# Reading the interface of a minibinder for MCA0634

The target is the UPF0434 protein MCA0634, possibly just one domain of it. Its binding site combines a helix near the N-terminus, the loops on either side, and another loop further along the chain.

Target sequence: MDKRLLEILVCPVCKGGLIYLREQQELVCLADKLAYPIRDDIPVMLDSEARRLSLEEYDALRQRRAAPVA

Starting binder, 79 residues: SNMSEAEEYVELFEMAIEAVEKWLAKNGKKMSKAKLRKLLRLLKQHKSNTKKMKGMSDKDAEDLIAENKTLMTIILALL

In silico complex, binder last:
């Protein structure tokens, strides 16, 4: 699947934006703290299949999204 | 920068439609009748919205772009 297609997807719970984690093969909704798996190049956009973020992972991703440098 | 934001989304949506149709050709008979009917109805709406966007300004297309992002997410959840 073309990676640009991932840019058009939204969280099925809140319709918010998603963060693509290439190494984990996941799409993360930071607001709902859910990571949707990508299986065989198909995102599984079901909250029942989503992994919940750990506190450490959530904090790291939140800081990346919001942190200005200097 | 030569391409409008709406034109970029039309290209992406057409690519996504093609990927879903290819998946359906390979896997569609494994789906329940109810799921397949819902998926085809959503895909038809997605295609109709994409066609309407052609020739729209970015401002005019904004709501259709948002709707199509939601529709494609639901479509992929049915696969």
């Amino acid at each position: 699947m073309d990676k640009r297609l991932l840019e058009i997807l939204v969280c099925p719970v809140c319709k918010g934006g998603l963060i693509y984690l290439r190494e984990q093969q996941e799409l993360v909704c930071l607001a709902d703290k859910l990571a949707y798996p990508i299986r065989d190049d198909i995102p599984v956009m079901l909250d029942s299949e989503a992994r919940r973020l750990s506190l450490e992972e959530y904090d790291a991703l939140r800081q990346r999204r919001a942190a200005p440098v200097a | 920068s030569n391409m409008s934001e709406a034109e970029e989304y039309v290209e992406l949506f057409e690519m996504a439609i093609e990927a879903v149709e290819k998946w359906l050709a390979k896997n569609g008979k494994k789906m329940s009748k109810a799921k397949l009917r819902k998926l085809l109805r959503l895909l038809k709406q997605h295609k109709s919205n994409t066609k309407k966007m052609k020739g729209m300004s970015d401002k005019d297309a904004e709501d259709l772009i948002a709707e199509n992002k939601t529709l494609m997410t639901i479509i992929l959840a049915l696969l």

Every structure and change in binding described here is computed, not measured.

Binder helix 1 initially lies against target Asp2, Arg4, Leu5, Ile8 and Ile42. Helix 3 meets target Ile8, Leu9, Val10, Pro12, Pro43, Met45 and Leu46. Each mutant is made from, and compared with, the current lead: the best binder so far, beginning with the starting design.

## Mutant 1

Q: Does changing lysine 69 to leucine make the binder stickier?

A: No, it is predicted to be less sticky. Lys69, on binder helix 3, rests against target Ile8 and Val10. Leucine might seem suited to these nonpolar neighbours, but the mutant has no reliable pose to explain the loss.

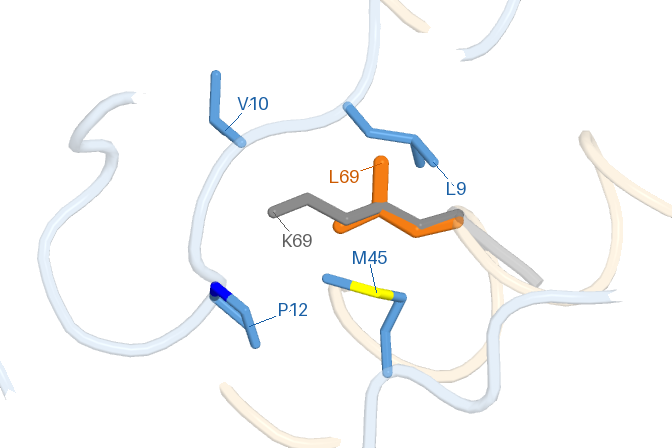
Lysine 69 to leucine near target Leu9, Val10, Pro12 and Met45 (blue), with the old side chain gray, the new one orange and the old binder overlaid on the new pose. Each close-up shows one of several predicted models, with close polar atoms joined by dashes; the description keeps to bonds found in a majority of the models.

## Mutant 2

Q: After changing leucine 12 to glutamine, does the binder attach better?

A: No, it is modelled as attaching less well. Leu12, on binder helix 1, packs against target Arg4 and Ile8. A polar amide probably covers these side chains less effectively, although glutamine's placement is uncertain.

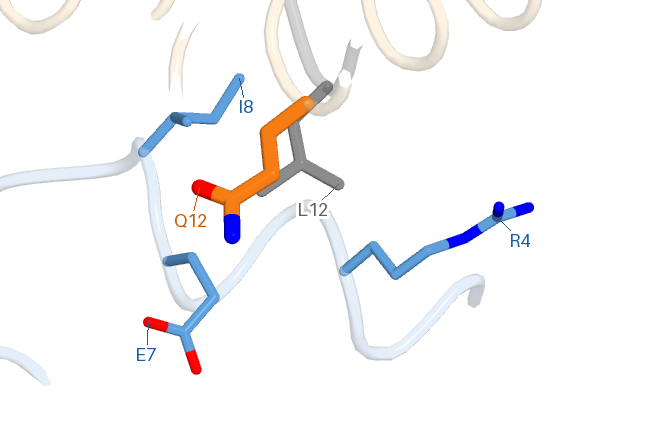
Leucine 12 to glutamine beside target Arg4, Glu7 and Ile8.

## Mutant 3

Q: Should leucine 12 to isoleucine, with phenylalanine 13 to lysine, enhance or reduce affinity?

A: The pair is expected to reduce it. Both original residues touch target Ile8. Altered branching or a new charge could disturb that packing, but the new geometry is unresolved and neither edit is isolated.

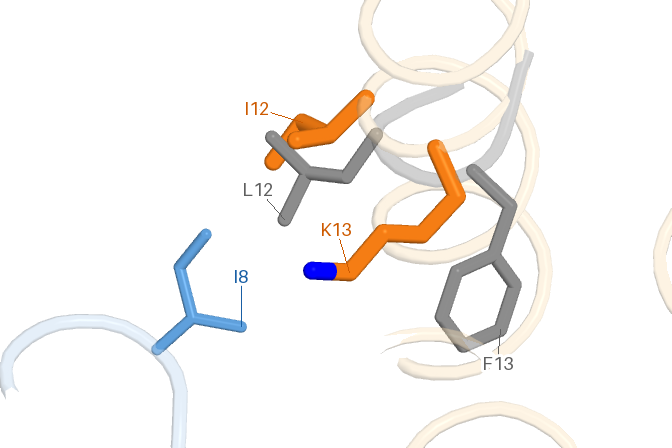
Leucine 12 to isoleucine and phenylalanine 13 to lysine near target Ile8, with the old binder overlaid on the new pose.

## Mutant 4

Q: Does lysine 69 to glycine, with alanine 77 to tryptophan, raise, lower or preserve binding?

A: It lowers predicted binding. Glycine removes the side chain touching target Ile8 and Val10, while tryptophan adds bulk where alanine meets target Met45 and Leu46. Either could hurt, and no dependable pose distinguishes them.

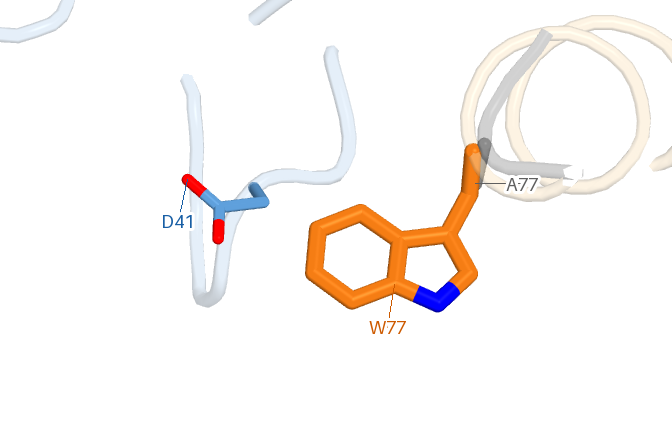
Alanine 77 to tryptophan with target Asp41, the old binder overlaid on the new pose.

## Mutant 5

Q: Is alanine 19 to phenylalanine harmful or helpful to the complex?

A: Very helpful, the prediction says. Ala19, on binder helix 1, makes no lasting target contact. Phenylalanine reaches target Met1 and Ile42, and binder Leu76 also gains contact with that methionine. The ring plausibly fills a hydrophobic gap that alanine leaves open. This mutant becomes the current lead.

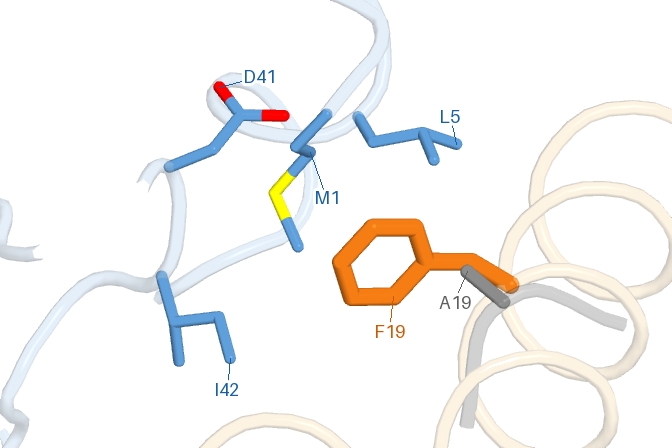
Alanine 19 to phenylalanine among target Met1, Leu5, Asp41 and Ile42.

## Mutant 6

Q: With phenylalanine 13 to leucine and alanine 16 to tyrosine, does the binder hold on as well?

A: No, its predicted hold is far weaker. On binder helix 1, Phe13 covers target Ile8, while Ala16 only grazes target Leu5 and Ile8. Losing the ring at 13 or burying a hydroxyl at 16 might be costly, but the mutant cannot be placed reliably enough to tell.

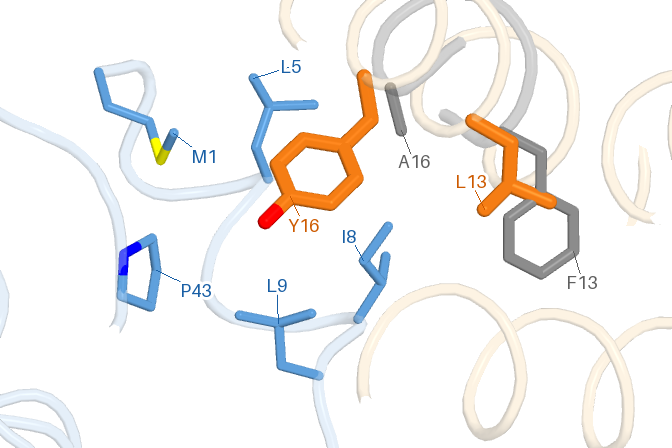
Phenylalanine 13 to leucine and alanine 16 to tyrosine near target Met1, Leu5, Ile8, Leu9 and Pro43.

## Mutant 7

Q: Does lysine 35 to arginine make the binder stickier?

A: No, it is predicted to be about equally sticky. This edit on binder helix 2 preserves the positive charge, and neither side chain steadily touches the target. The current lead keeps lysine.

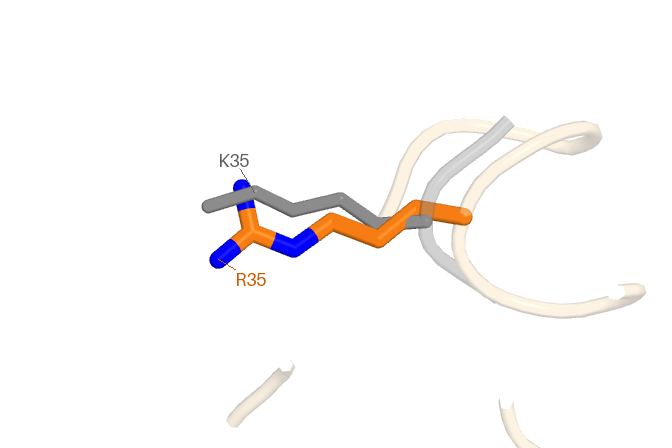
Lysine 35 to arginine, with no target residue close enough to draw.

## Mutant 8

Q: After phenylalanine 13 to isoleucine and methionine 15 to tyrosine, does the binder attach better?

A: No, computed attachment is far poorer. Binder Phe13 meets target Ile8, and binder Met15 lies along target Asp2, Arg4 and Leu5. Isoleucine may cover less surface, or rigid tyrosine may fit worse than flexible methionine. Without a trustworthy pose, the cause remains open.

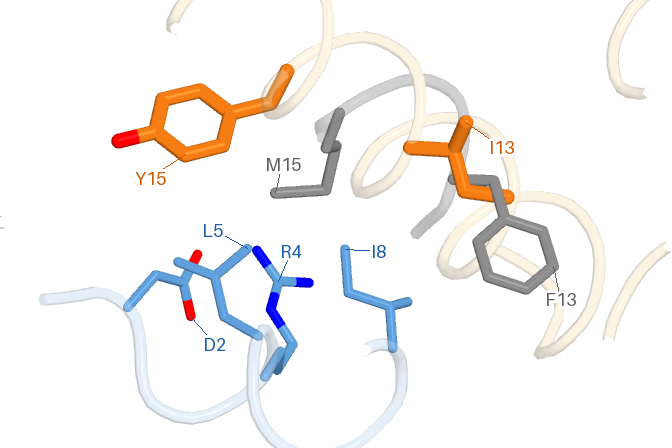
Phenylalanine 13 to isoleucine and methionine 15 to tyrosine beside target Asp2, Arg4, Leu5 and Ile8.

## Mutant 9

Q: Should phenylalanine 19 to tyrosine enhance or reduce affinity?

A: It is expected to reduce it. The ring keeps target Met1, trades target Ile42 for Leu5, and gains a hydrogen bond to the backbone of target Asp41. Binder Leu76 also switches from target Met1 to Leu5. The new bond apparently fails to repay the altered packing or the cost of stripping water from a hydroxyl.

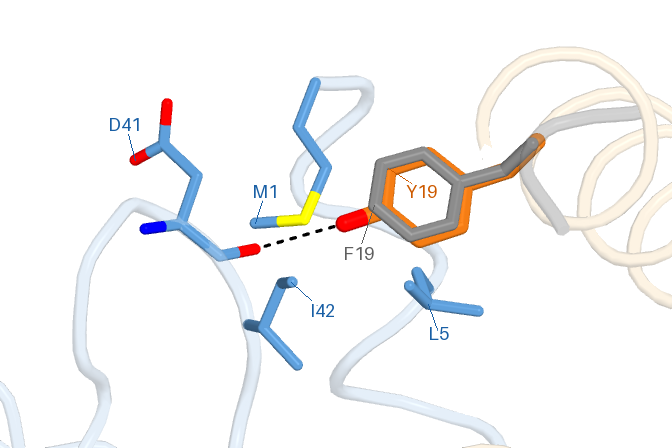
Phenylalanine 19 to tyrosine among target Met1, Leu5, Asp41 and Ile42.

## Mutant 10

Q: Does methionine 15 to leucine, with alanine 34 to serine, raise, lower or preserve binding?

A: It roughly preserves predicted binding. Methionine packs against target Asp2, Arg4 and Leu5, whereas leucine just brushes the last two. Binder position 34, on helix 2, has no steady target contact either way. This suggests that methionine's closer packing is dispensable. Neither edit is carried forward.

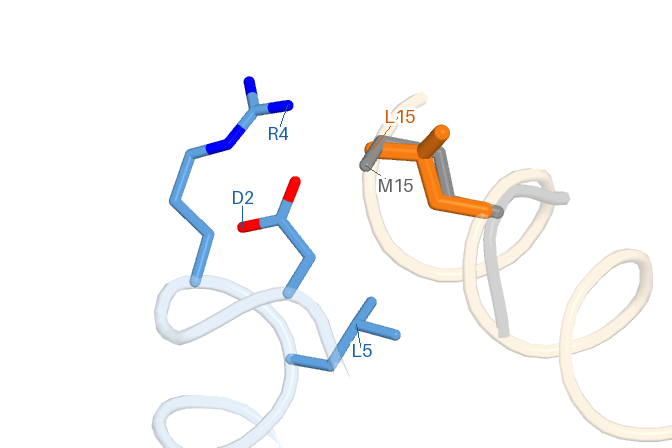
Methionine 15 to leucine beside target Asp2, Arg4 and Leu5.

## Mutant 11

Q: Are threonine 70 to isoleucine and leucine 79 to methionine harmful or helpful together?

A: They are predicted to be helpful. On binder helix 3, Thr70 only skims target Val10 and Lys15. Isoleucine settles against that lysine, whose long hydrocarbon stem can suit a nonpolar partner. The binder's terminal residue 79 touches target Ile42 before and after.

Elsewhere, binder Phe19 shifts from target Ile42 to Leu5, and binder Leu76 from target Met1 to Met45. Neither edit can take sole credit, and both enter the current lead.

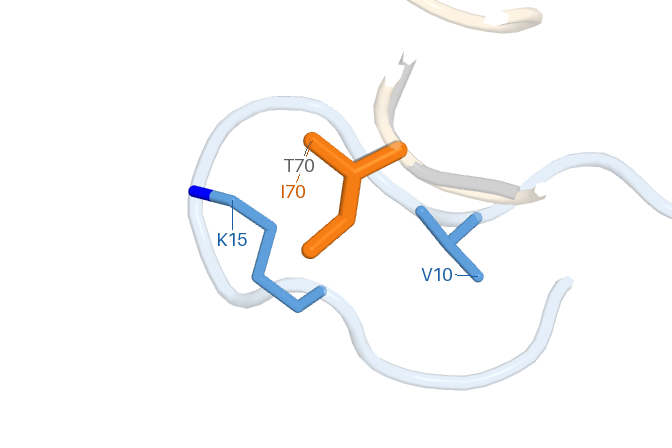
Threonine 70 to isoleucine beside target Val10 and Lys15.

## Mutant 12

Q: With methionine 3 to leucine, does the binder still hold on as well?

A: Yes, about as well in the prediction. Neither residue in this binder loop engages the target consistently. The current lead is unchanged.

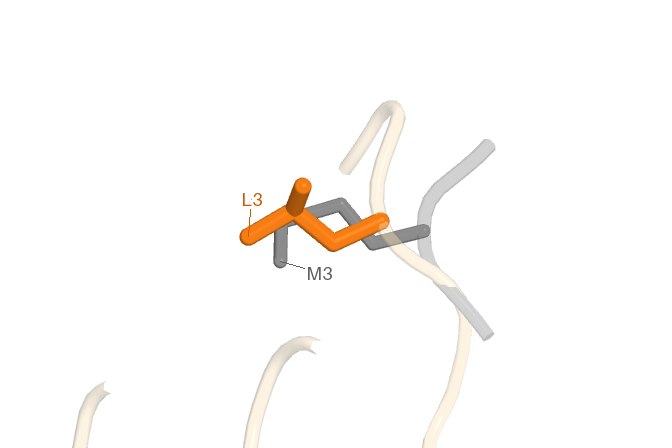
Methionine 3 to leucine, with no target residue within drawing range.

## Mutant 13

Q: Does phenylalanine 19 to lysine make the binder stickier?

A: No, it is modelled as less sticky. Lysine forms a salt bridge with target Asp2 but gives up the ring's contacts with target Met1 and Leu5. Binder Met15 loses target Asp2 and binder Met72 loses target Ile8, while binder Leu12 gains target Glu7. Hydrophobic packing seems worth more here than a charge pair.

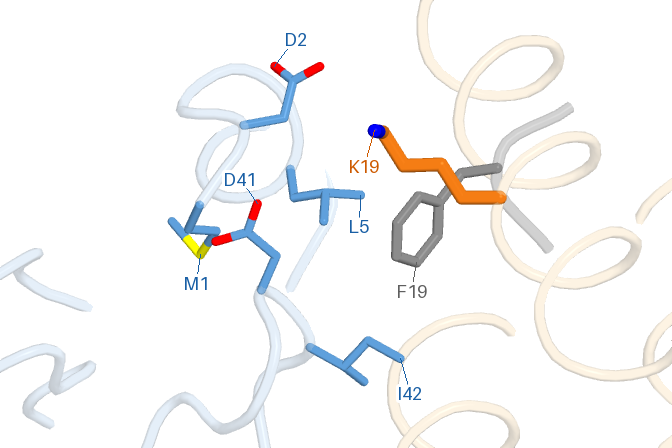
Phenylalanine 19 to lysine among target Met1, Asp2, Leu5, Asp41 and Ile42.

## Mutant 14

Q: After threonine 73 to aspartate, does the binder attach better?

A: No, it is predicted to attach far less well. Thr73, on binder helix 3, hydrogen-bonds to the backbone of target Val10 and nestles against target Pro12 and Met45. Aspartate yields no convincing pose, perhaps because these nonpolar surroundings accommodate a charge poorly.

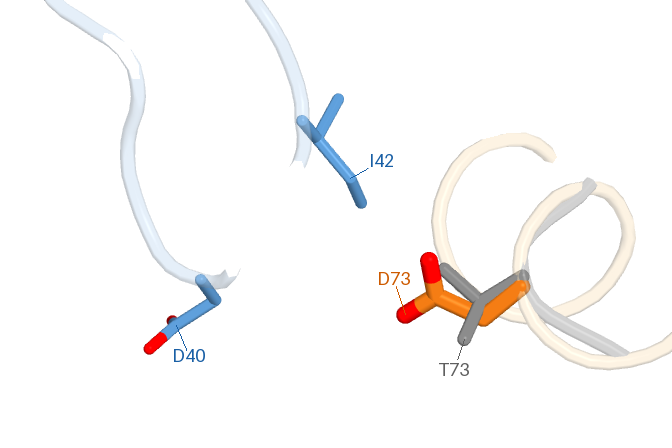
Threonine 73 to aspartate with target Asp40 and Ile42, the old binder overlaid on the new pose.

## Mutant 15

Q: Should threonine 73 to isoleucine enhance or reduce affinity?

A: It is expected to reduce it sharply. Isoleucine touches target Val10 and Pro12 but loses both the hydrogen bond and the contact with target Met45. Binder Met15, Phe19 and Lys69 also lose target Asp2, Met1 and Val10, respectively. Taken with the aspartate result, this suggests that the position needs threonine's small, uncharged, hydrogen-bonding side chain.

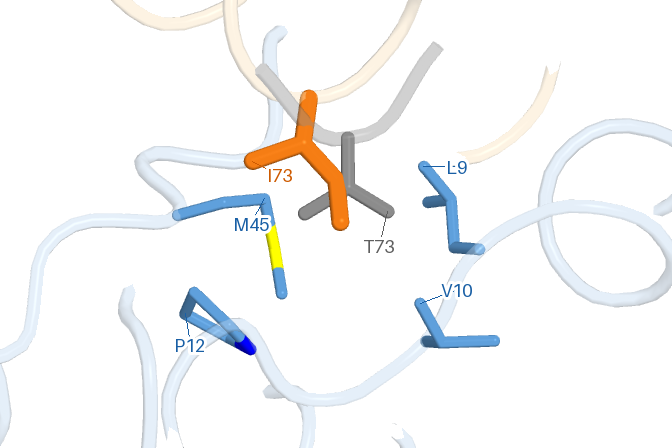
Threonine 73 to isoleucine among target Leu9, Val10, Pro12 and Met45.

## Mutant 16

Q: Does glutamate 8 to isoleucine, with alanine 77 to glycine, raise, lower or preserve binding?

A: It greatly lowers computed binding. Glu8, on binder helix 1, has no stable target contact, while binder Ala77 meets target Met45 and Leu46. Glycine removes that methyl group and may loosen the helix, but the pose is uncertain and the other edit could contribute.

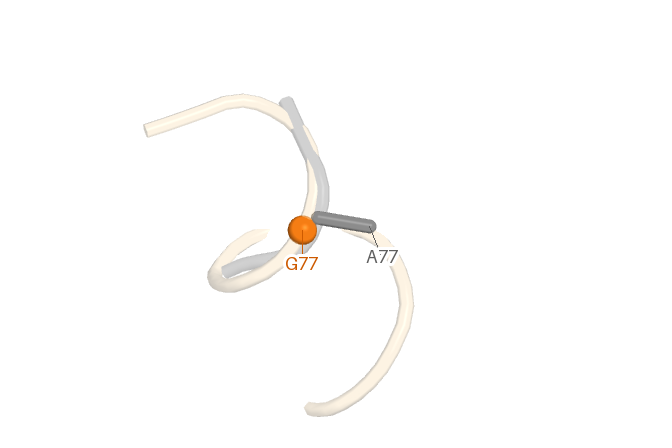
Alanine 77 to glycine, with the old binder overlaid on the new pose and no target residue near enough to draw.

## Mutant 17

Q: Is alanine 16 to phenylalanine harmful or helpful to the complex?

A: Helpful, according to the prediction. Alanine scarcely reaches target Leu5 and Ile8, whereas phenylalanine presses against target Met1 and Leu5. Binder Leu12 gains target Leu5, binder Leu76 regains target Met1, and binder Phe19 returns from target Leu5 to Ile42, although binder Lys69 loses target Ile8.

The ring probably completes a hydrophobic cluster. Since it fits, the loss in mutant 6 may reflect tyrosine's hydroxyl or the accompanying edit at binder position 13 more than bulk alone. Phe16 joins the current lead.

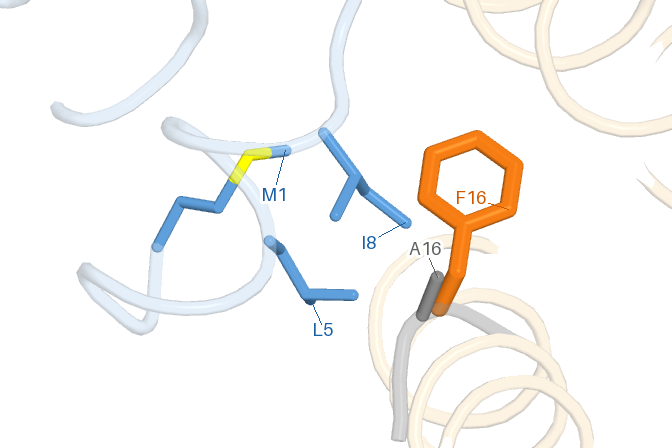
Alanine 16 to phenylalanine beside target Met1, Leu5 and Ile8.

## What the target wants

Mutant 17 is the best design overall, with far better predicted binding than the start and a confidently modelled interface. It carries alanine 16 to phenylalanine, alanine 19 to phenylalanine, threonine 70 to isoleucine and leucine 79 to methionine.

Final binder: SNMSEAEEYVELFEMFIEFVEKWLAKNGKKMSKAKLRKLLRLLKQHKSNTKKMKGMSDKDAEDLIAENKILMTIILALM

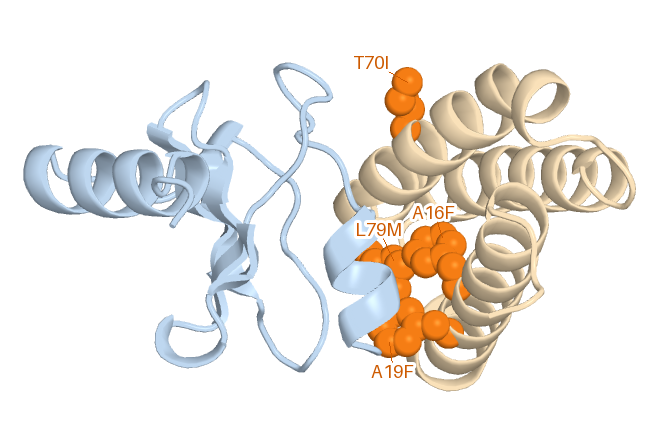
The final complex, with the target pale blue, the binder pale orange and side chains that differ from the start as orange spheres.

On binder helix 1, the predictions favor nonpolar rings at positions 16 and 19, together covering target Met1, Leu5 and Ile42. They also support keeping binder Leu12 and Phe13 against target Ile8, although the evidence for Phe13 comes only from paired edits. Binder position 15 appears to accept methionine or leucine.

On binder helix 3, they favor Thr73 bonding to the backbone of target Val10, flanked by binder Lys69 and a small Ala77. Binder Ile70 and Met79 are favored as a pair. Binder Tyr9, Trp23, Met72 and Leu76 supply further packing, but alternatives there are untested.

The predictions argue against polar replacements at binder positions 12 and 19, even when the latter gains a hydrogen bond or salt bridge, and against a negative charge or a larger hydrophobic residue at 73. Conservative edits away from the interface change little. Overall, they favor close hydrophobic coverage of the target's N-terminal patch, with the threonine hydrogen bond kept intact.